The target is a head-to-tail stopper from Caudoviricetes, the tailed bacteriophages, in which such proteins sit at the junction between capsid and tail. The sequence may be one domain of the full protein.

Target sequence: MVPPRASYAPFRVGPPTATRSETTTHTGETMNDNAPQKFRKKPVEVTALQWDGGDQRAEELYEFTIREGERFGCTVHITQFMVLGEDDSYEVFNAYDEDGEIAPNNEVDRRIAEGYSAVVYDDLNDTWVSVATGDWIIRGVQGEFYPCKPDIFAETYEAVPA

The binder is a 77-residue minibinder. No design on this page has been made or tested in a laboratory; structures and binding effects alike are computed.

Starting binder sequence: MKRLIVKYKPKGIPIEMIFENPTEEMIRKSKEAAEKFEKLKPGEEVEVSMPNKDKDVSIAFKKASPRAMLEVYVEED

Predicted complex (target, then binder):
């Protein structure tokens, strides 16, 4: 059998189609479909690790973002973080030609030119998301990983005491 | 306790398989597969039979790129 798919299609399943309900009668109200409503987000705690561009932190982020599953009677670990510019990133983004040379205008070099230094896999959107040095990588409540700018992180998160 | 760790990198992204309490035959077969894998041409594969609770499972490791690798380690406590 072949190895796991290259697309990294995680165990996500789209939300079910909304169940159609019986028709109800609406009387006496003015409806404004464009008006937003106020909601308060439930408090949750997440784990996060800041990407500092260094080799040691890269190892810690590899471990932090590992996707774990069970297949073939074993535990399976799949890496979901890569440093841009390393051979693995060029291989994943199909940047090598038949002669083993890096193609011009490849996706890895383009992301580096845009100011990014790593990528993290977004399970919800089935895509690699660019990460800049200094970004925090957050594990969300559904186990998804996403980057957050350090300014935004400082404004929106606080440390949880041990 | 022994753990057999099979690190498989078909294309840039490592996949690590961790088997608890492997048999000696399983360890031997896995090490032989890693040696064979290194000599494979692109597109070729090697198979390893791995025990499962119900029955053996045959796992194929394909050399999907020139940089693909298959490495096998045994850890002991």
């Amino acid at each position: 059998m072949v190895p796991p798919r290259a697309s990294y299609a995680p165990f996500r399943v789209g939300p079910p189609t909304a169940t159609r309900s019986e028709t109800t009668t609406h009387t006496g109200e003015t409806m404004n479909d464009n008006a937003p409503q106020k909601f308060r987000k439930k408090p949750v705690e997440v784990t996060a690790l800041q990407w500092d561009g260094g080799d040691q932190r890269a190892e810690e982020l590899y471990e932090f973002t590992i996707r774990e599953g069970e297949r073939f009677g074993c535990t399976v670990h799949i890496t979901q973080f890569m440093v841009l510019g390393e051979d693995d990133s060029y291989e994943v983004f199909n940047a090598y030609d038949e002669d083993g040379e890096i193609a011009p205008n490849n996706e890895v070099d383009r992301r580096i030119a845009e100011g990014y230094s790593a990528v993290v896999y977004d399970d919800l959107n089935d895509t690699w998301v660019s990460v800049a040095t200094g970004d925090w990588i957050i594990r969300g409540v559904q186990g998804e990983f996403y980057p957050c700018k350090p300014d935004i992180f400082a404004e929106t998160y606080e440390a949880v005491p041990a | 306790m022994k753990r057999l760790i099979v690190k498989y990198k078909p294309k840039g992204i490592p996949i690590e398989m961790i088997f608890e309490n492997p048999t000696e035959e399983m360890i031997r077969k896995s090490k032989e597969a890693a040696e064979k894998f290194e000599k494979l041409k692109p597109g070729e594969e090697v198979e390893v039979s791995m025990p499962n609770k119900d029955k053996d499972v045959s796992i194929a490791f394909k050399k999907a790129s020139p940089r693909a690798m298959l490495e096998v380690y045994v850890e002991e406590d």

The site combines a target strand, Cys74 to Ile78, with a neighbouring helix that carries Asp88, Glu91 and Val92. Loop residues such as Phe72, Gly73, Thr79 and Asn94 fill in the edges. The starting binder lays its second strand along the target strand, where Glu16 and Ile18 pair backbone to backbone with His77 and Thr75. Its Lys9, Lys11 and Arg67 face the acidic residues of the helix.

Each step below is compared with the parent sequence, meaning the best design so far. A replacement is carried forward only if it ranks higher.

## Step 1: F19R

This replacement is at the end of binder strand 2. The predicted effect is neutral, and the parent sequence stays as it is. Phe19 packs on target Cys74. Arg19 gives that up, but its side chain hydrogen-bonds to the backbone of Phe72 and Gly73 and rests against Gly73. The new polar contacts probably offset the lost nonpolar one.

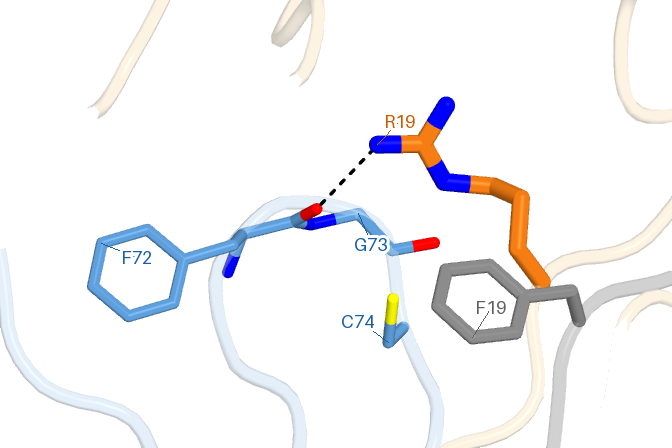
F19R, with the old side chain in gray, the new one in orange and target residues Phe72, Gly73 and Cys74 in blue. Here and below, any dashes link polar atoms that lie close in one sampled model; the text counts only contacts that most of the models share.

## Step 2: I13F

Residue 13 lies in the loop before strand 2. The phenylalanine variant ranks lower and is not kept. Ile13 packs on target Tyr8, Thr79, Val92 and Trp128; Phe13 keeps only Tyr8 and Val92, and binder Lys11 no longer packs on Glu91. The larger, flat ring possibly fits this spot less well than isoleucine.

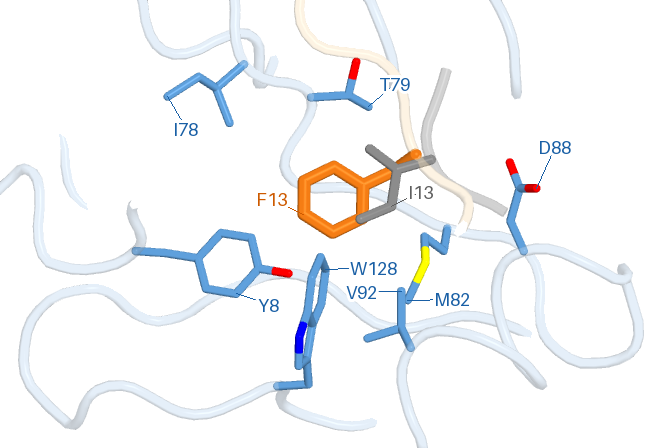
I13F, shown with target residues including Tyr8, Thr79, Val92 and Trp128.

## Step 3: K11E

Here a loop lysine becomes a glutamate. The replacement is expected to hurt, so Lys11 stays. Lys11 packs on target Glu91 and hydrogen-bonds to Asn94. Glu11 makes only marginal contact with Glu91 and Val92, and the whole binder shifts on the target. Repulsion between two negative charges is a likely reason.

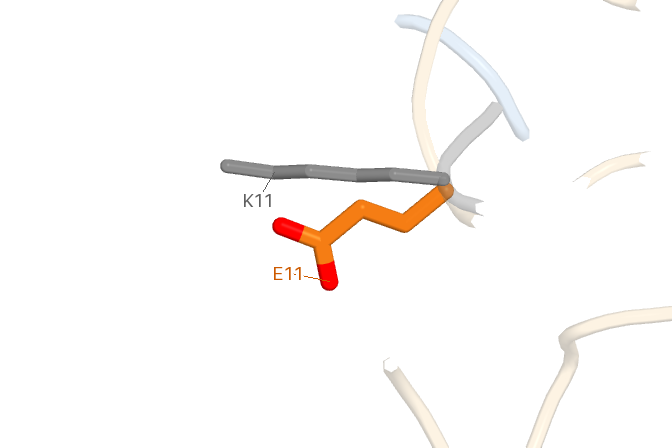
K11E, with the old binder laid onto the new pose; no target residue is close enough to be drawn.

## Step 4: M17E

Residue 17 is in the middle of strand 2. The predicted effect is strongly negative, and the replacement is dropped. Met17 packs on target Phe72 and Cys74. With Glu17, the model no longer places the binder on the target with confidence, so there are no new contacts to read. A charged side chain probably suits this nonpolar patch poorly.

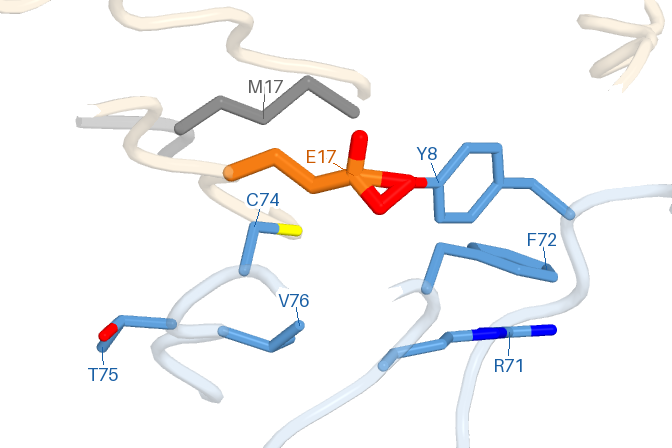
M17E, shown with target residues including Phe72, Cys74 and Val76.

## Step 5: A60T

This replacement is on strand 4. It is expected to make no real difference, and Ala60 stays. Neither alanine nor threonine holds a steady contact with the target, which is consistent with the flat result.

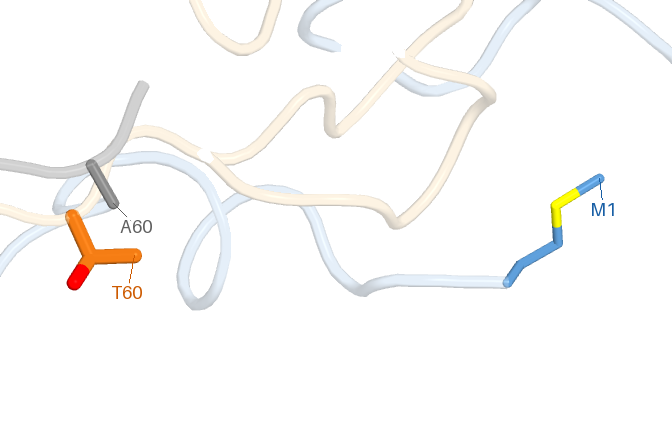
A60T, with target residue Met1 drawn.

## Step 6: I13M

The loop position from step 2 now receives methionine. This variant is expected to be a weaker binder than the parent sequence, which is unchanged. Met13 packs on target Ile78, Thr79 and Trp128 but loses Tyr8 and Val92. As with Phe13, Lys11 stops packing on Glu91. Both replacements are nonpolar, so the shape of isoleucine may matter here as much as its greasiness.

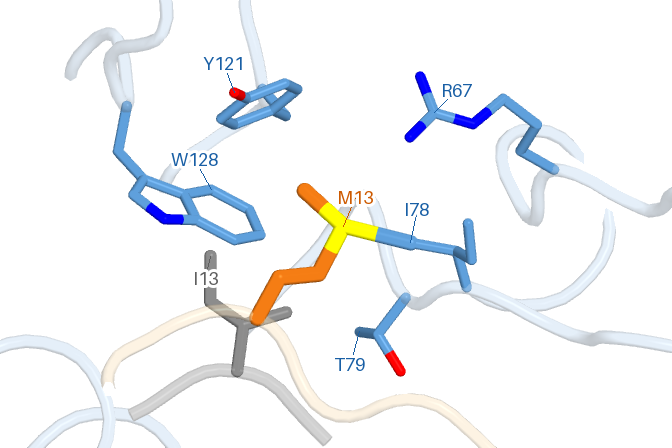
I13M, with the old binder laid onto the new pose and target residues including Ile78, Thr79 and Trp128.

## Step 7: K9E

Lys9, on strand 1, is replaced by glutamate. The variant ranks far lower, and the lysine is retained. Lys9 forms a salt bridge with target Asp88. Glu9 would set a negative charge against another, which may be why the model finds no trustworthy placement for this binder.

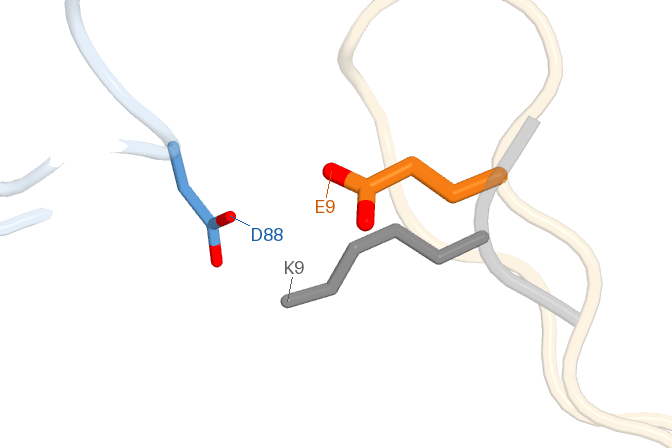
K9E, shown with target residue Asp88.

## Step 8: G12E + A60S + S65L

Two loop residues and one on strand 4 change together. The combination is expected to hurt badly, and none of it is kept. In the parent sequence, Gly12 lies close to target Asp88, Glu91 and Val92 with little real contact, Ala60 has no steady contact, and Ser65 hydrogen-bonds to Glu91. The variant has no reliable pose. An added acid near Asp88 and Glu91 is one plausible cause and the loss of Ser65 another, but nothing here separates them.

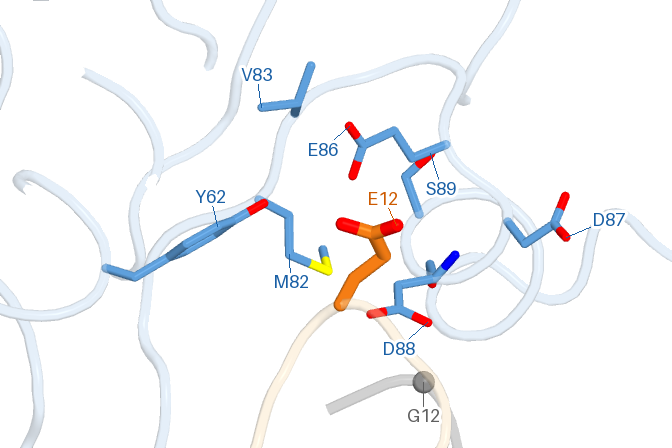
G12E, with the variant laid onto the earlier design's pose and target residues including Asp88.

## Step 9: A64E

Residue 64 is in the loop after strand 4. The predicted effect is positive, and A64E joins the parent sequence. Neither Ala64 nor Glu64 has a steady contact with the target, so the contacts do not explain the gain.

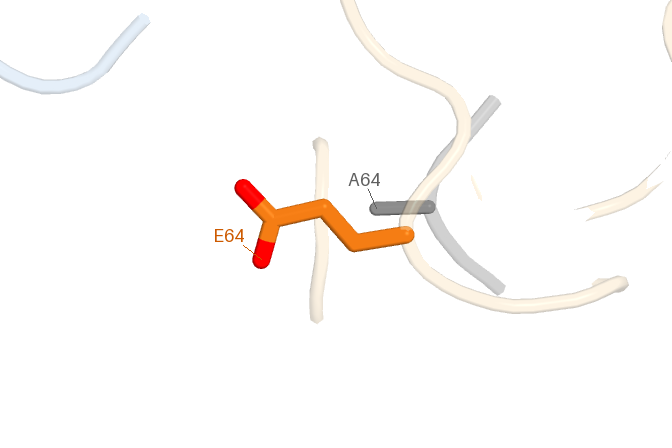
A64E, with no target residue close enough to be drawn.

## Step 10: P14L

Residue 14 leads into strand 2. The leucine variant ranks higher and becomes the new parent sequence. Pro14 pairs with target Thr79 through its backbone and packs on it. Leu14 keeps the backbone pairing and adds another hydrogen bond from its own backbone to Thr79, while Lys9 now also packs on Asp88. Proline's ring restricts backbone hydrogen bonding and leucine has no such limit, which may contribute.

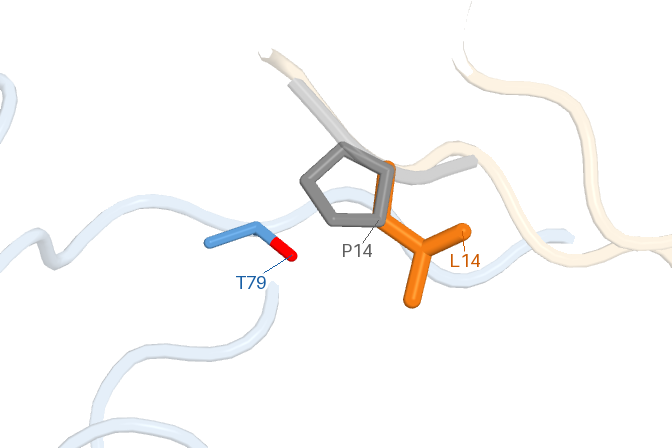
P14L, shown with target residue Thr79.

## Step 11: K9N + I15Y + I18Q

One residue on strand 1 and two on strand 2 change together. The set is predicted to weaken binding severely, and the parent sequence stands. Asn9 hydrogen-bonds to target Asp88 but cannot keep the lysine's salt bridge. Tyr15 packs on Arg71, Phe72, Val76 and Ile78, where Ile15 packs on Ile78 alone. Gln18 loses the backbone pairing with Thr75, and the pose shifts. The wider reach of Tyr15 evidently does not make up for the rest, though no single replacement can be blamed.

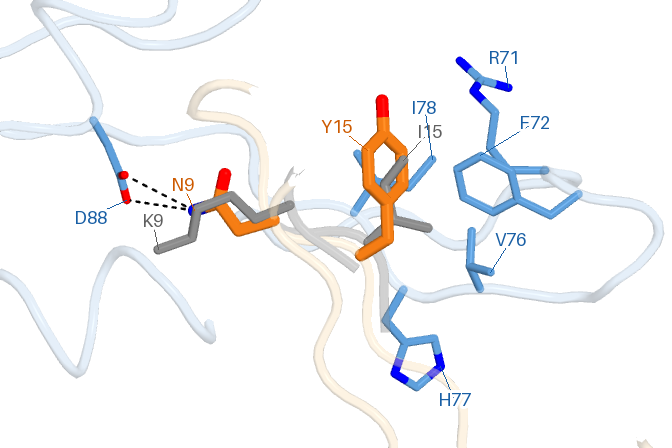
I15Y and K9N, shown with target residues including Phe72, Val76, Ile78 and Asp88.

## Step 12: S49K

This replacement is on strand 3. It leaves the predicted ranking about level, and Ser49 stays. Neither side chain has a steady contact with the target, so a small effect is unsurprising.

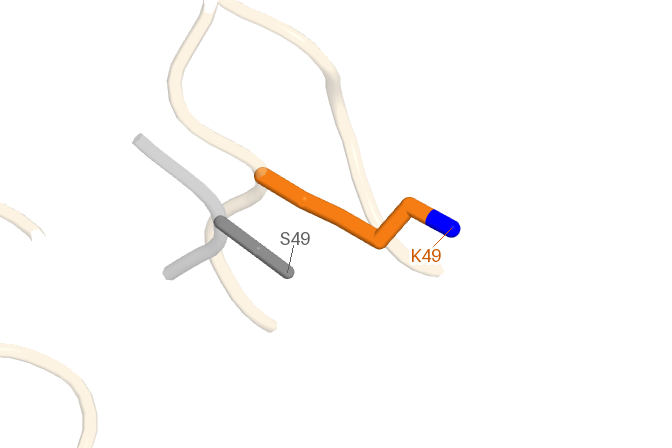
S49K, with no target residue close enough to be drawn.

## Step 13: S30M + P51K + M69Q

These replacements fall on helix 1, strand 3 and strand 5. Together they are expected to help, and all three enter the parent sequence. None of the residues, old or new, has a steady contact with the target. However, the side chain of binder Asn52, next to Lys51, now hydrogen-bonds to the backbone of target Phe72 and Gly73. That may be part of the gain, but the share of each replacement is unknown.

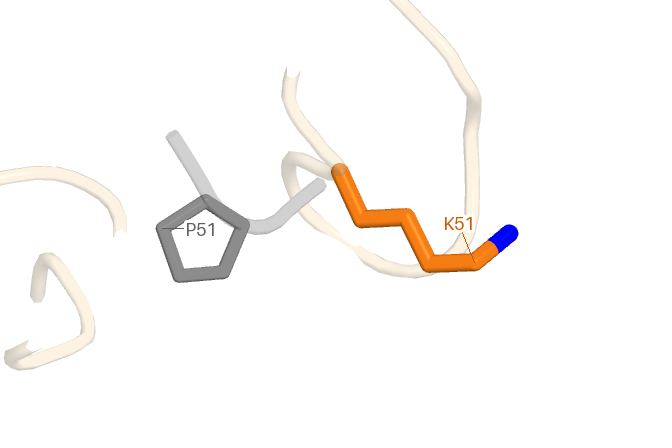
P51K, with no target residue close enough to be drawn.

## Step 14: K11R + I59S + K62Y

A loop residue and two on strand 4 change together. The variant ranks lower and is set aside. Arg11 repeats the lysine's contacts with target Glu91 and Asn94. Ile59 packs on Phe72, but Ser59 has no steady contact; Lys62 only grazes Arg5, and Tyr62 holds nothing steadily. The pose also shifts. Losing a nonpolar side chain beside Phe72 is a plausible cause, though not an isolated one.

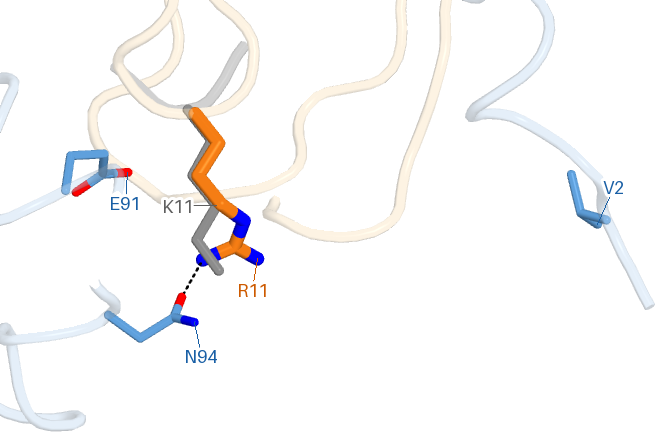
K11R, shown with target residues Val2, Glu91 and Asn94.

## Step 15: K11R

The same arginine is now tried alone. It is predicted to bind about as well as the parent sequence, which keeps Lys11. Both side chains pack on target Glu91 and hydrogen-bond to Asn94, and both are positively charged, which probably explains the tie. Arginine alone therefore does not account for the drop in step 14.

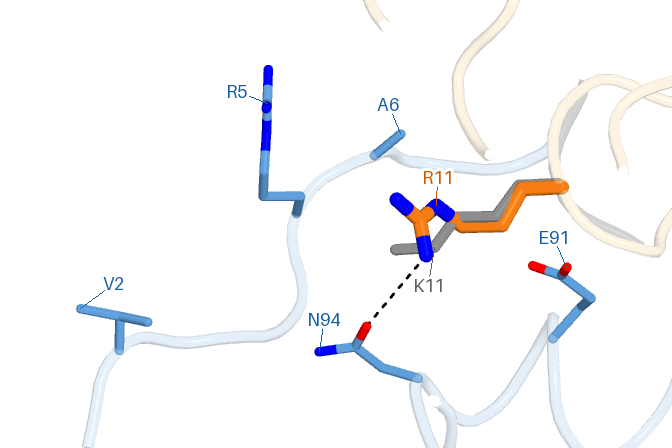
K11R, shown with target residues including Glu91 and Asn94.

## Step 16: A60Q

Position 60 on strand 4 now receives glutamine. No meaningful change is predicted, and alanine remains. Ala60 only brushes target Arg5, and Gln60 only brushes Pro4. The larger polar side chain finds no firm partner.

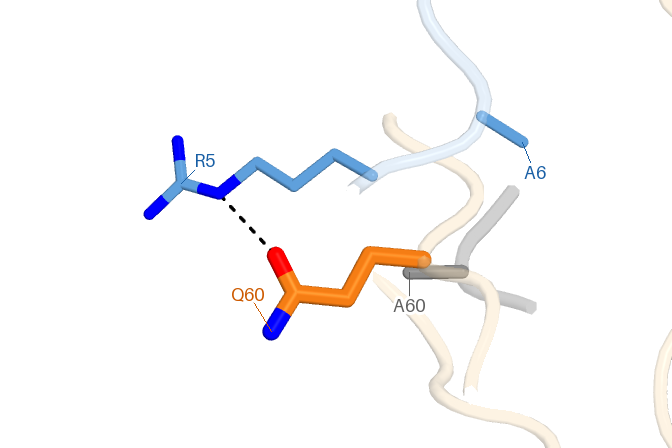
A60Q, shown with target residues Arg5 and Ala6.

## Step 17: P10E

Pro10 sits between the two lysines, Lys9 and Lys11. Replacing it with glutamate is expected to hurt, so the proline stays. Neither residue touches the target steadily, yet Lys11 loses both its packing on Glu91 and its hydrogen bond to Asn94. A negative charge next door may draw the lysine away.

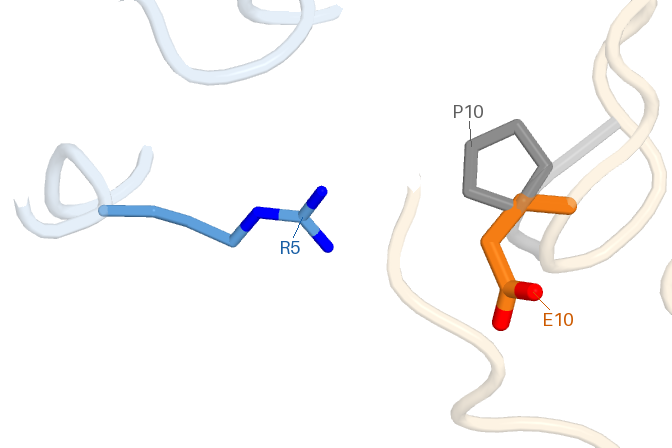
P10E, shown with target residue Arg5.

## Step 18: Y8R

Residue 8 of the binder is on strand 1. The predicted effect is strongly negative, and Tyr8 is retained. Tyr8 has no steady contact, and Arg8 only skims the target's own Tyr8. The pose shifts: Glu16 now packs on His77 and Ile18 on Thr75, but Lys9 loses Asp88 and Lys11 stops packing on Glu91. The lost charge pairing probably outweighs the new packing.

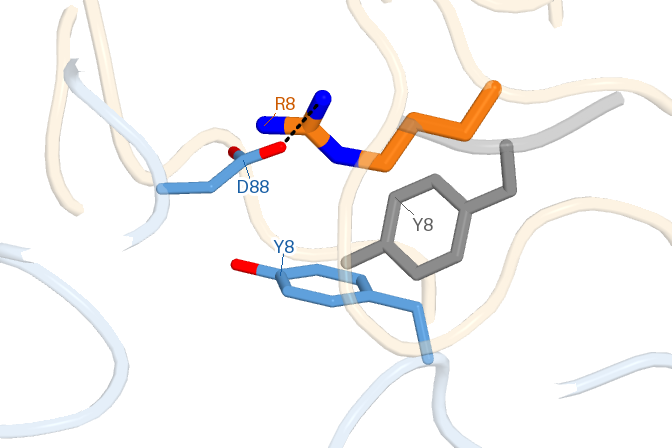
Y8R, with the old binder laid onto the new pose and target residues Tyr8 and Asp88.

## The highest-ranked design

The best design is the parent sequence left by step 13. It differs from the start by S30M + P14L + P51K + A64E + M69Q and is expected to be a much stronger binder than the start.

Best binder sequence: MKRLIVKYKPKGILIEMIFENPTEEMIRKMKEAAEKFEKLKPGEEVEVSMKNKDKDVSIAFKKESPRAQLEVYVEED

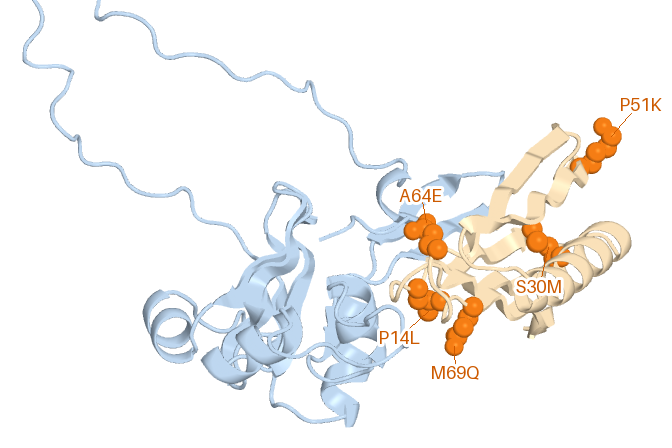
The whole final complex, with the target in pale blue, the binder in pale orange and the side chains that differ from the start as orange spheres.

## What this target wants from a binder

The predictions favor positive charge facing the target's acidic helix. Position 9 does best as lysine against Asp88; glutamate there is strongly disfavored, and asparagine appears only in a losing combination. Position 11 accepts lysine or arginine against Glu91 and Asn94, but not glutamate. Glutamate at position 10 also hurts, apparently by disturbing Lys11. Acids are not barred everywhere, since A64E helps away from the contacts, for reasons that remain unclear.

Along the target strand, the predictions favor nonpolar side chains and intact backbone pairing. Met17 should stay nonpolar beside Phe72 and Cys74. Isoleucine at 13 beats both phenylalanine and methionine, and leucine at 14 beats proline next to Thr79. Ile15, Ile18 and Ile59 are best kept, though each was changed only alongside others. Position 19 is more forgiving and takes phenylalanine or arginine equally well.

Tyr8 is worth keeping despite its lack of steady contact, because arginine there upsets the pose. Positions 49 and 60 tolerate the single replacements tried and offer little to gain. Gly12 and Ser65 call for caution, as their changes were never tested separately. The helpful trio at 30, 51 and 69 is best treated as a set.